Nanobody design against an archaeal Roadblock/LAMTOR2 domain

The site on this Roadblock/LAMTOR2 domain-containing protein, from a Thermoproteota archaeon, posed a mixed chemical problem. A binder had to cover hydrophobic side chains, satisfy exposed backbone and accommodate acidic loops, all across one surface.

Target sequence: MFREVSLSERLERLLKLLTNDCPNVEAAALVSTDGLIMASALNGDADEDKVAAMSAALLSVAEKIGRELGRGDFEAAIVRGSEGLAIVTPVDSEALLVVLAGKRSRLGLILYEMKHVSNMLKQELKGVQPL

Starting nanobody: QVQLVETGGGLVQAGGSLRLSCATSGFTVSSARSGWYRQAPGKERELVASILRGGKTYYADSVKGRFTISRDNAKNTISLEMNSLKPDDTAVYYCNILIFGRGVEENWGQGTQVTVSS

Here is the predicted structure of the unmutated complex.
Amino acid sequence: MFREVSLSERLERLLKLLTNDCPNVEAAALVSTDGLIMASALNGDADEDKVAAMSAALLSVAEKIGRELGRGDFEAAIVRGSEGLAIVTPVDSEALLVVLAGKRSRLGLILYEMKHVSNMLKQELKGVQPL
Amino acid sequence: QVQLVETGGGLVQAGGSLRLSCATSGFTVSSARSGWYRQAPGKERELVASILRGGKTYYADSVKGRFTISRDNAKNTISLEMNSLKPDDTAVYYCNILIFGRGVEENWGQGTQVTVSS
Repeated sequence: MFREVSLSERLERLLKLLTNDCPNVEAAALVSTDGLIMASALNGDADEDKVAAMSAALLSVAEKIGRELGRGDFEAAIVRGSEGLAIVTPVDSEALLVVLAGKRSRLGLILYEMKHVSNMLKQELKGVQPL
Repeated sequence: QVQLVETGGGLVQAGGSLRLSCATSGFTVSSARSGWYRQAPGKERELVASILRGGKTYYADSVKGRFTISRDNAKNTISLEMNSLKPDDTAVYYCNILIFGRGVEENWGQGTQVTVSS
């Protein structure tokens, strides 16, 4: 088929790089900063709308912490729980990349791959493209 | 139904100015990410300028300082003011919007030709 693939499908394909190629990544989602699911790749029963809303709420608090406590611009928020990780990183000023990963996850590897996927997502969203 | 209609293209001499307009309907223009893209013959479509839902604007390096994107919420229009035009600006110009919601909705206009003569 020579027809162009939809934006939603292209975004989903990029998210699948995380769920397919990163060990222990259970879900990846693209979320607007106002808490709406834009695209997702889920390997389990994660509630997309809950993931989106909670990620936006976490961003709000994390940005305030960074600003008010002199830590600079938001780069990541990480929740480490007994059952795994939830990780939120920016894609651009209006969009977030969210990953849920299981126990024994290698945080550094996941963050590295999230940065690469985030850059590709930003390109597809036609947002600001700083290096 | 989301619709985008570009107007304002045409032939202009180098150094001249044009104002492109994108009339929008079927959505609230302030709630979408919008942009202008261009495609010259034999080249890939490239971003010229974008305006985010919050109003922040971004420009390709090749047009920075010469082009201005704006949004008029009352008229539901997105505009591109083009000054100091160069022959290299010759292209079909497209209006684009992204509506953020459950799934991202992308829409394109049909394009308007801009031709800059020496």

All structures and binding effects described here came from computation, not experiment. Residues are numbered sequentially along each chain, without an antibody numbering scheme.

At the start, the binder's Arg33 (CDR1) and Arg53 (CDR2) formed salt bridges with the target's Asp34, Asp92 and Glu94. CDR3 lay against the target's helical Leu7 and Leu11 and hydrogen-bonded to the backbone of its Ile37 and Met38. Each trial made replacements in the best nanobody so far, called the template.

Trial 1. Leu52 to Tyr changed a CDR2 residue that rested against target Glu94. Compared with the template, predicted affinity was essentially unchanged, and the replacement was not kept. The ring reached target Ser93 as well, but the binder's Gly54 lost a backbone hydrogen bond to Glu94, perhaps cancelling any gain.

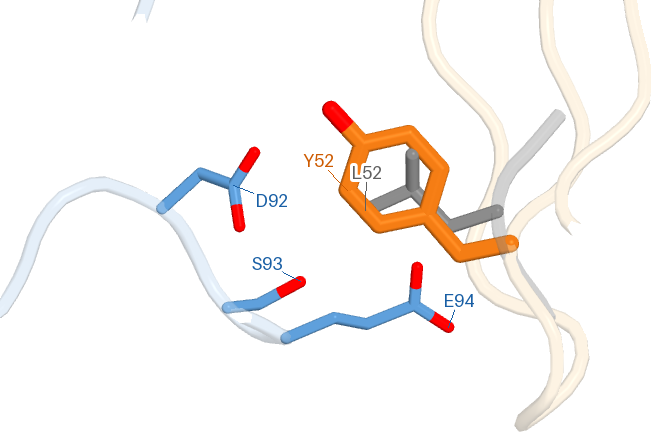
Leu52 to Tyr near target Asp92, Ser93 and Glu94, with the old side chain gray, the new one orange and target residues blue. Dashes in these pictures mark polar contacts in a single prediction; the discussion ignores those that don't recur across predictions.

Trial 2. Leu52 to Tyr was combined with Ser31 to Lys (CDR1) and Lys56 to Asp (CDR2), two positions without steady target contact. Predicted recognition was better, and this became the template. Tyr52 lay against target Glu94, Gly54 again lost its bond, and Lys31 and Asp56 made no lasting contact. Since Tyr52 alone had been neutral, the added pair probably mattered, though the contacts did not show how.

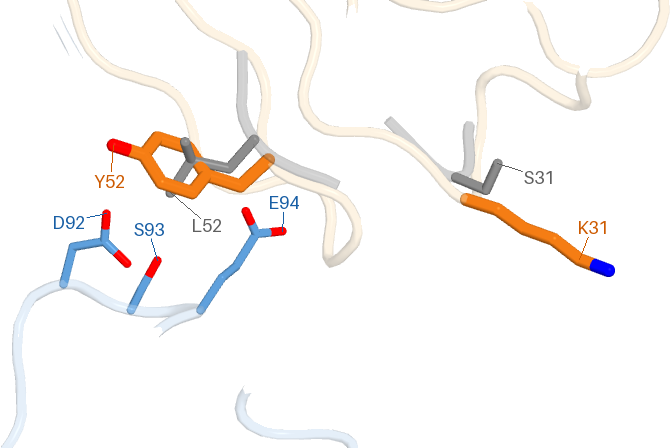
Leu52 to Tyr and Ser31 to Lys, with target Asp92, Ser93 and Glu94.

Trial 3. Arg33 to His, Gly54 to Pro and Phe100 to Met were tried together. Arg33 had paired with target Asp92 and Glu94, Gly54 had grazed Glu94, and CDR3's Phe100 had touched Ser32, Met38 and Glu94. The computed verdict was strongly destabilizing for binding. No reliable pose emerged. Shorter, mostly uncharged histidine would struggle to sustain arginine's salt bridges, but the other replacements may have contributed.

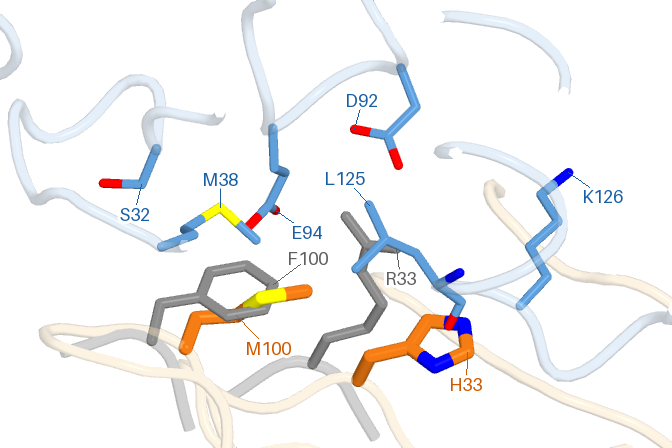
Phe100 to Met and Arg33 to His, with target Ser32, Met38, Asp92 and Glu94.

Trial 4. The replacements were Arg53 to Tyr, Tyr58 to Asp and Val104 to Ile. Arg53 had bridged target Asp34 and Glu94, CDR2's Tyr58 had brushed Lys126, and CDR3's Val104 had contacted Leu7, Ser8 and Met38. This binder underperformed the template in prediction. Asp58 formed a salt bridge with target Lys126 and Ile104 reached Leu11, but Tyr53 offered the acids no positive charge, which plausibly outweighed those gains.

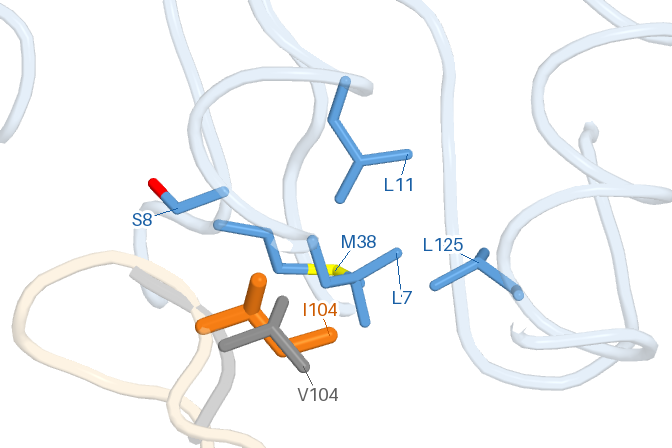
Val104 to Ile among target Leu7, Ser8, Leu11 and Met38.

Trial 5. Arg53 to Thr came with Gly101 to Leu and Glu106 to Val in CDR3. Arg53 had bridged the same target acids, Gly101 had skimmed Leu36, Ile37 and Met38, and Glu106 had touched Leu7 and paired with Arg10. For binding, the combination was predicted to be detrimental. Thr53 hydrogen-bonded to target Glu94, Leu101 added little, and Val106 met Leu7 and Val128. The salt bridges lost at binder positions 53 and 106 were a likely cost.

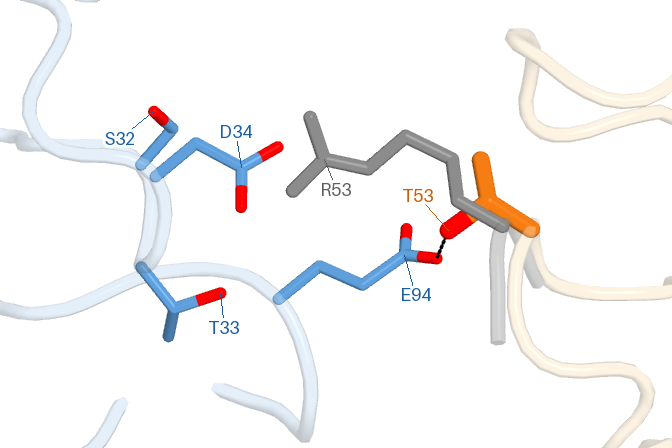
Arg53 to Thr beside target Ser32, Thr33, Asp34 and Glu94.

Trial 6. Thr28 to Pro altered a CDR1 residue without steady contact, and Tyr58 to Arg removed a ring that brushed target Lys126. The variant showed a gain in predicted affinity and became the template. Pro28 stayed clear of the target, Arg58 only grazed its Ser93, and the binder's framework Tyr37 settled against Lys126. Proline may have stiffened CDR1, or arginine suited the acidic surroundings; neither was tested alone.

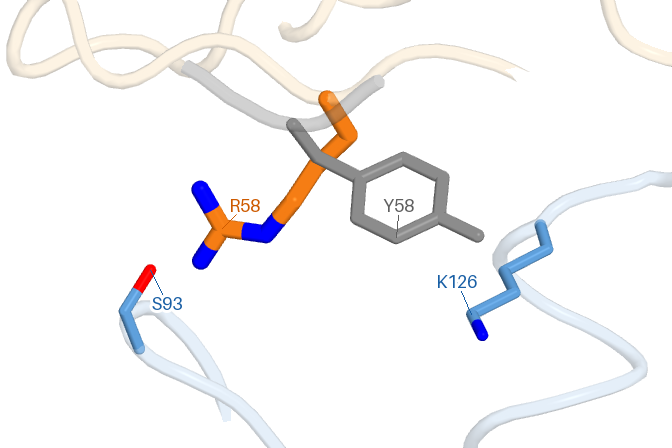
Tyr58 to Arg near target Ser93 and Lys126.

Trial 7. Leu98 to Ala and Gly103 to Ala changed CDR3 residues that had, respectively, touched target Leu7 and bonded backbone to backbone with Ile37. Predicted recognition was far poorer. The complex could not be modelled with confidence. Alanine may have been too short to cover Leu7, while at position 103 it may have restricted the loop's backbone.

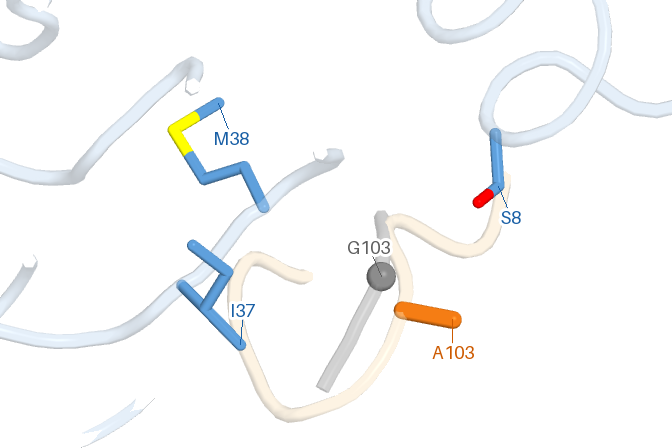
Gly103 to Ala beside target Ser8, Ile37 and Met38.

Trial 8. Gly103 to Phe was made alone, at the residue bonded to the backbone of target Ile37. It was computed to destabilize binding. Phe103 kept that bond and lay against target Ile37 and Ala39, but Leu98 lost target Leu7, and Val104 lost Leu11 and its hydrogen bond to Ser8. The side chain apparently shifted the loop on the hydrophobic patch.

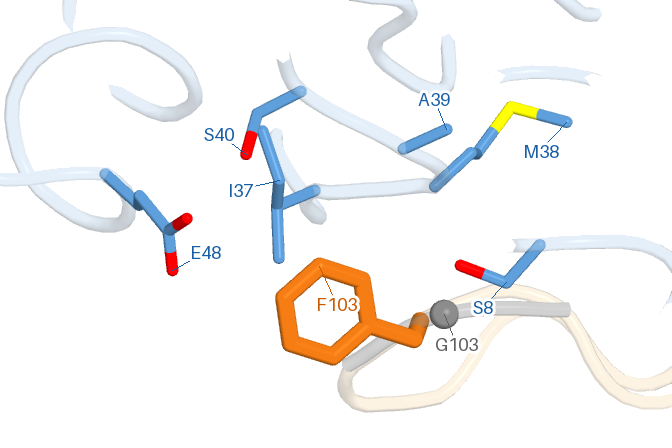
Gly103 to Phe with target Ser8, Ile37, Met38 and Ala39.

Trial 9. Tyr52 to Phe, Arg102 to Glu and Glu106 to Tyr were combined. Tyr52 had touched target Glu94, CDR3's Arg102 had paired with Glu48 and Asp49, and Glu106 had touched Leu7. This binder was predicted to underperform the template. Phe52 kept its contact, Tyr106 added a hydrogen bond to the backbone of target Gly127, and Glu102 took over Gly103's bond to Ile37. Leu98 and Val104 each lost a target leucine contact. That loosening, or placing a carboxylate near the target's acids, could explain the decline.

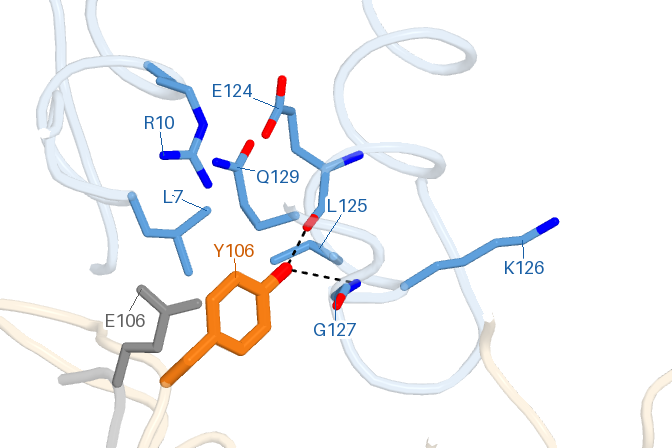
Glu106 to Tyr near target Leu7, Arg10 and Gly127.

Trial 10. Leu98 to Tyr enlarged a side chain resting on target Leu7. For predicted binding, it was detrimental. Tyr98 still touched Leu7, and the binder's Gln39 and Tyr52 gained contacts with target Leu131 and Ser93. These changes did not explain the loss, though leucine may simply have fitted better than a flat ring.

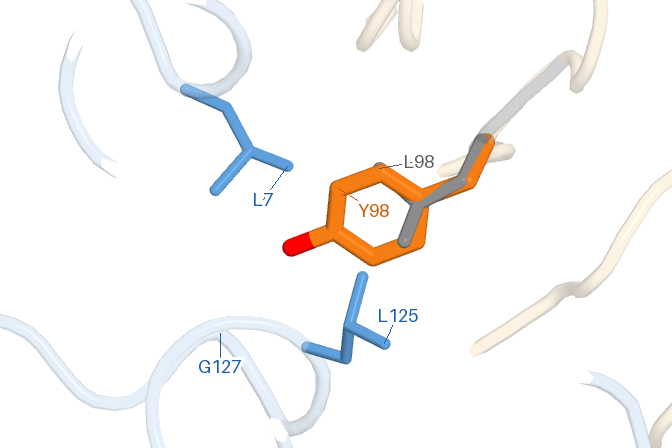
Leu98 to Tyr with target Leu7, Leu125 and Gly127.

Trial 11. Arg33 to His and Arg53 to Ser replaced the binder's salt-bridge partners for target Asp34, Asp92 and Glu94. Against the template, the variant showed a large loss of predicted affinity. Its placement on the target was uncertain, probably because the acidic loops had lost both positive anchors.

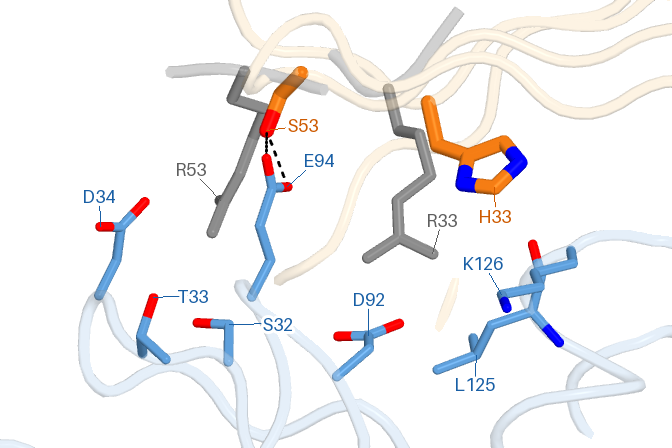
Arg53 to Ser and Arg33 to His facing target Asp34, Asp92 and Glu94.

Trial 12. Leu98 to Asn and Arg102 to Tyr changed the residues touching target Leu7 and bridging Glu48 and Asp49, respectively. Modelled recognition was much poorer. No trustworthy arrangement was found. A polar amide would be a poor partner for Leu7, although the effect of Tyr102 could not be separated.

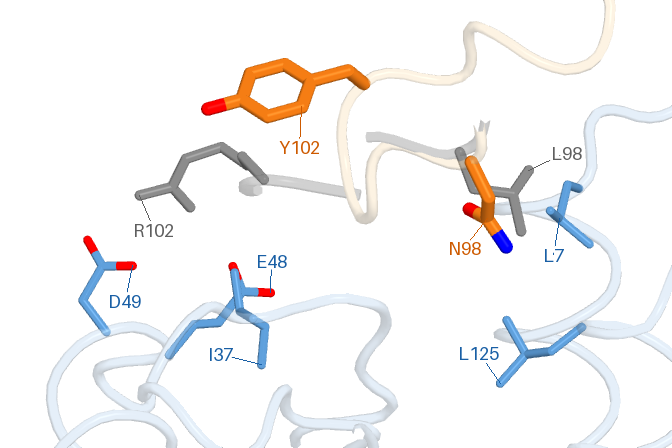
Arg102 to Tyr and Leu98 to Asn, laid onto the earlier design's pose, with target Leu7, Ile37, Glu48 and Asp49.

Trial 13. Tyr52 to Lys and Gly101 to Met replaced a ring against target Glu94 and a glycine skimming Leu36, Ile37 and Met38. The pair was computed to be severely destabilizing for binding. Without a dependable pose the cause remained open, but methionine may have crowded CDR3, and a positive charge near Glu94 was evidently not enough.

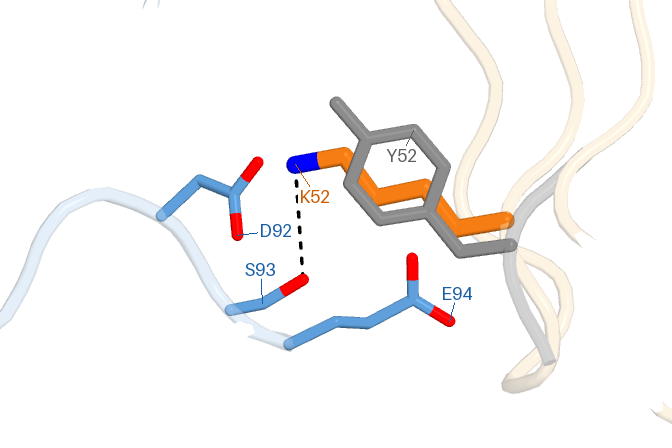
Tyr52 to Lys near target Asp92, Ser93 and Glu94.

Trial 14. Tyr52 to Phe, Gly54 to Thr and Gly103 to Ile were combined. The first two positions had contacted target Glu94, Gly54 only faintly, and Gly103 had bonded to Ile37. This binder fell short of the template in prediction. The CDR2 contacts persisted, but Ile103 lost the backbone bond and merely grazed target Ser8, again suggesting that this position suited glycine.

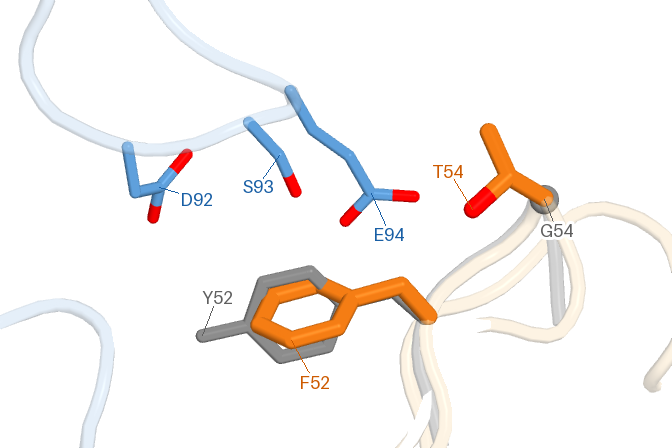
Tyr52 to Phe and Gly54 to Thr with target Asp92, Ser93 and Glu94.

Trial 15. Arg102 to Gly removed the side chain paired with target Glu48 and Asp49. The replacement was predicted to benefit binding and entered the template. Gly101 and Gly102 now joined Gly103 in hydrogen-bonding to the backbone of target Ile37. Glycine's flexibility, which Glu and Tyr lacked, probably let the loop lie closer, repaying the loss of the salt bridges.

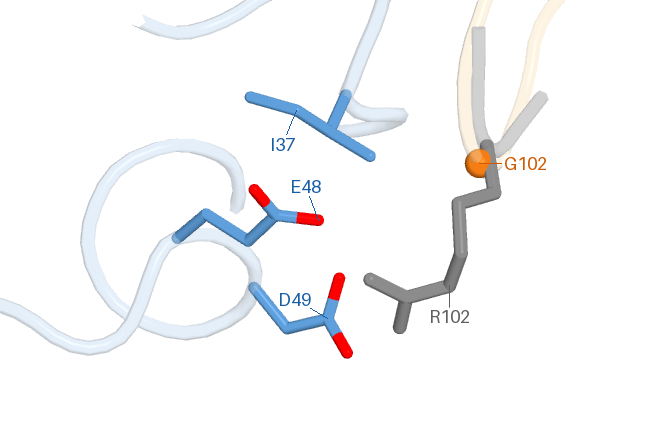
Arg102 to Gly with target Ile37, Glu48 and Asp49.

Trial 16. Tyr52 to Leu, Arg53 to Ser and Leu98 to Phe changed residues that had touched target Glu94, bridged Asp34 and Glu94, and rested on Leu7, respectively. Predicted affinity fell sharply relative to the template. Leu52 and Phe98 kept their partners, while Ser53 held Glu94 through hydrogen bonds alone. The binder's Tyr37 also lost target Lys126, and Phe100 lost Glu94. The missing salt bridges probably contributed, possibly compounded by another ring at position 98.

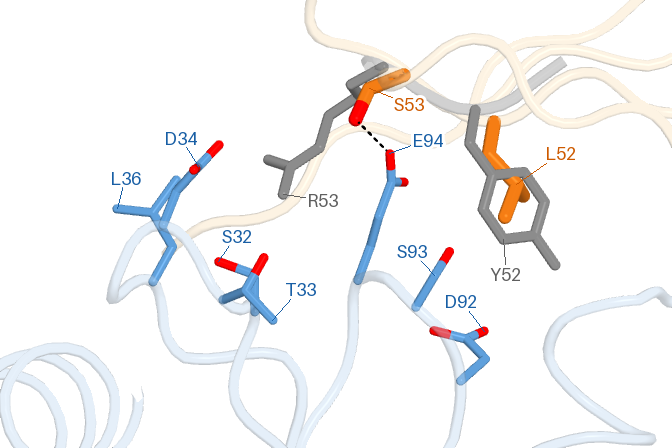
Arg53 to Ser and Tyr52 to Leu near target Asp34, Asp92, Ser93 and Glu94.

The best design came from trial 15 and carried Thr28 to Pro, Ser31 to Lys, Leu52 to Tyr, Lys56 to Asp, Tyr58 to Arg and Arg102 to Gly. It was predicted to bind far better than the starting nanobody, with a confidently modelled interface.

Final nanobody: QVQLVETGGGLVQAGGSLRLSCATSGFPVSKARSGWYRQAPGKERELVASIYRGGDTRYADSVKGRFTISRDNAKNTISLEMNSLKPDDTAVYYCNILIFGGGVEENWGQGTQVTVSS

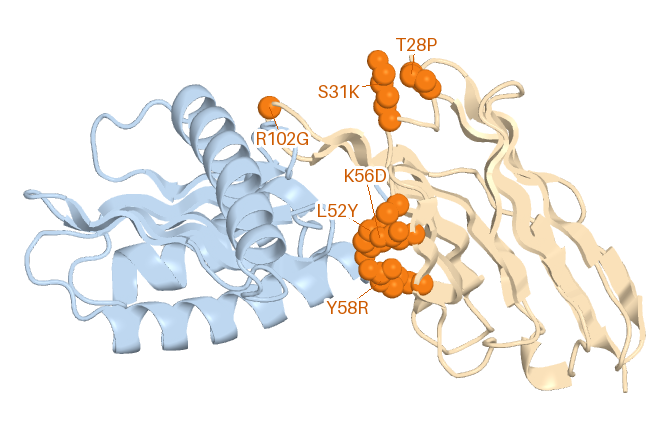
The whole final complex, with the target pale blue, the binder pale orange and side chains that differ from the start as orange spheres.

The predictions favored arginines at binder positions 33 and 53, facing the target's Asp34, Asp92 and Glu94. Every variant lacking either fared worse, although each carried other replacements too. The target's Leu7, Leu11 and Met38 were well served by the binder's hydrophobic Leu98, Phe100 and Val104, while glycines at 101 to 103 presented backbone to target Ile37. At the margins, the binder's Tyr52 lay against target Glu94, and framework Tyr37 and Leu47 against Lys126.

The predictions argued against neutralizing the two arginines, adding side chains to the glycine stretch, or making position 98 small, polar or aromatic. They favored a close backbone fit at Ile37 over salt bridges to the target's Glu48 and Asp49.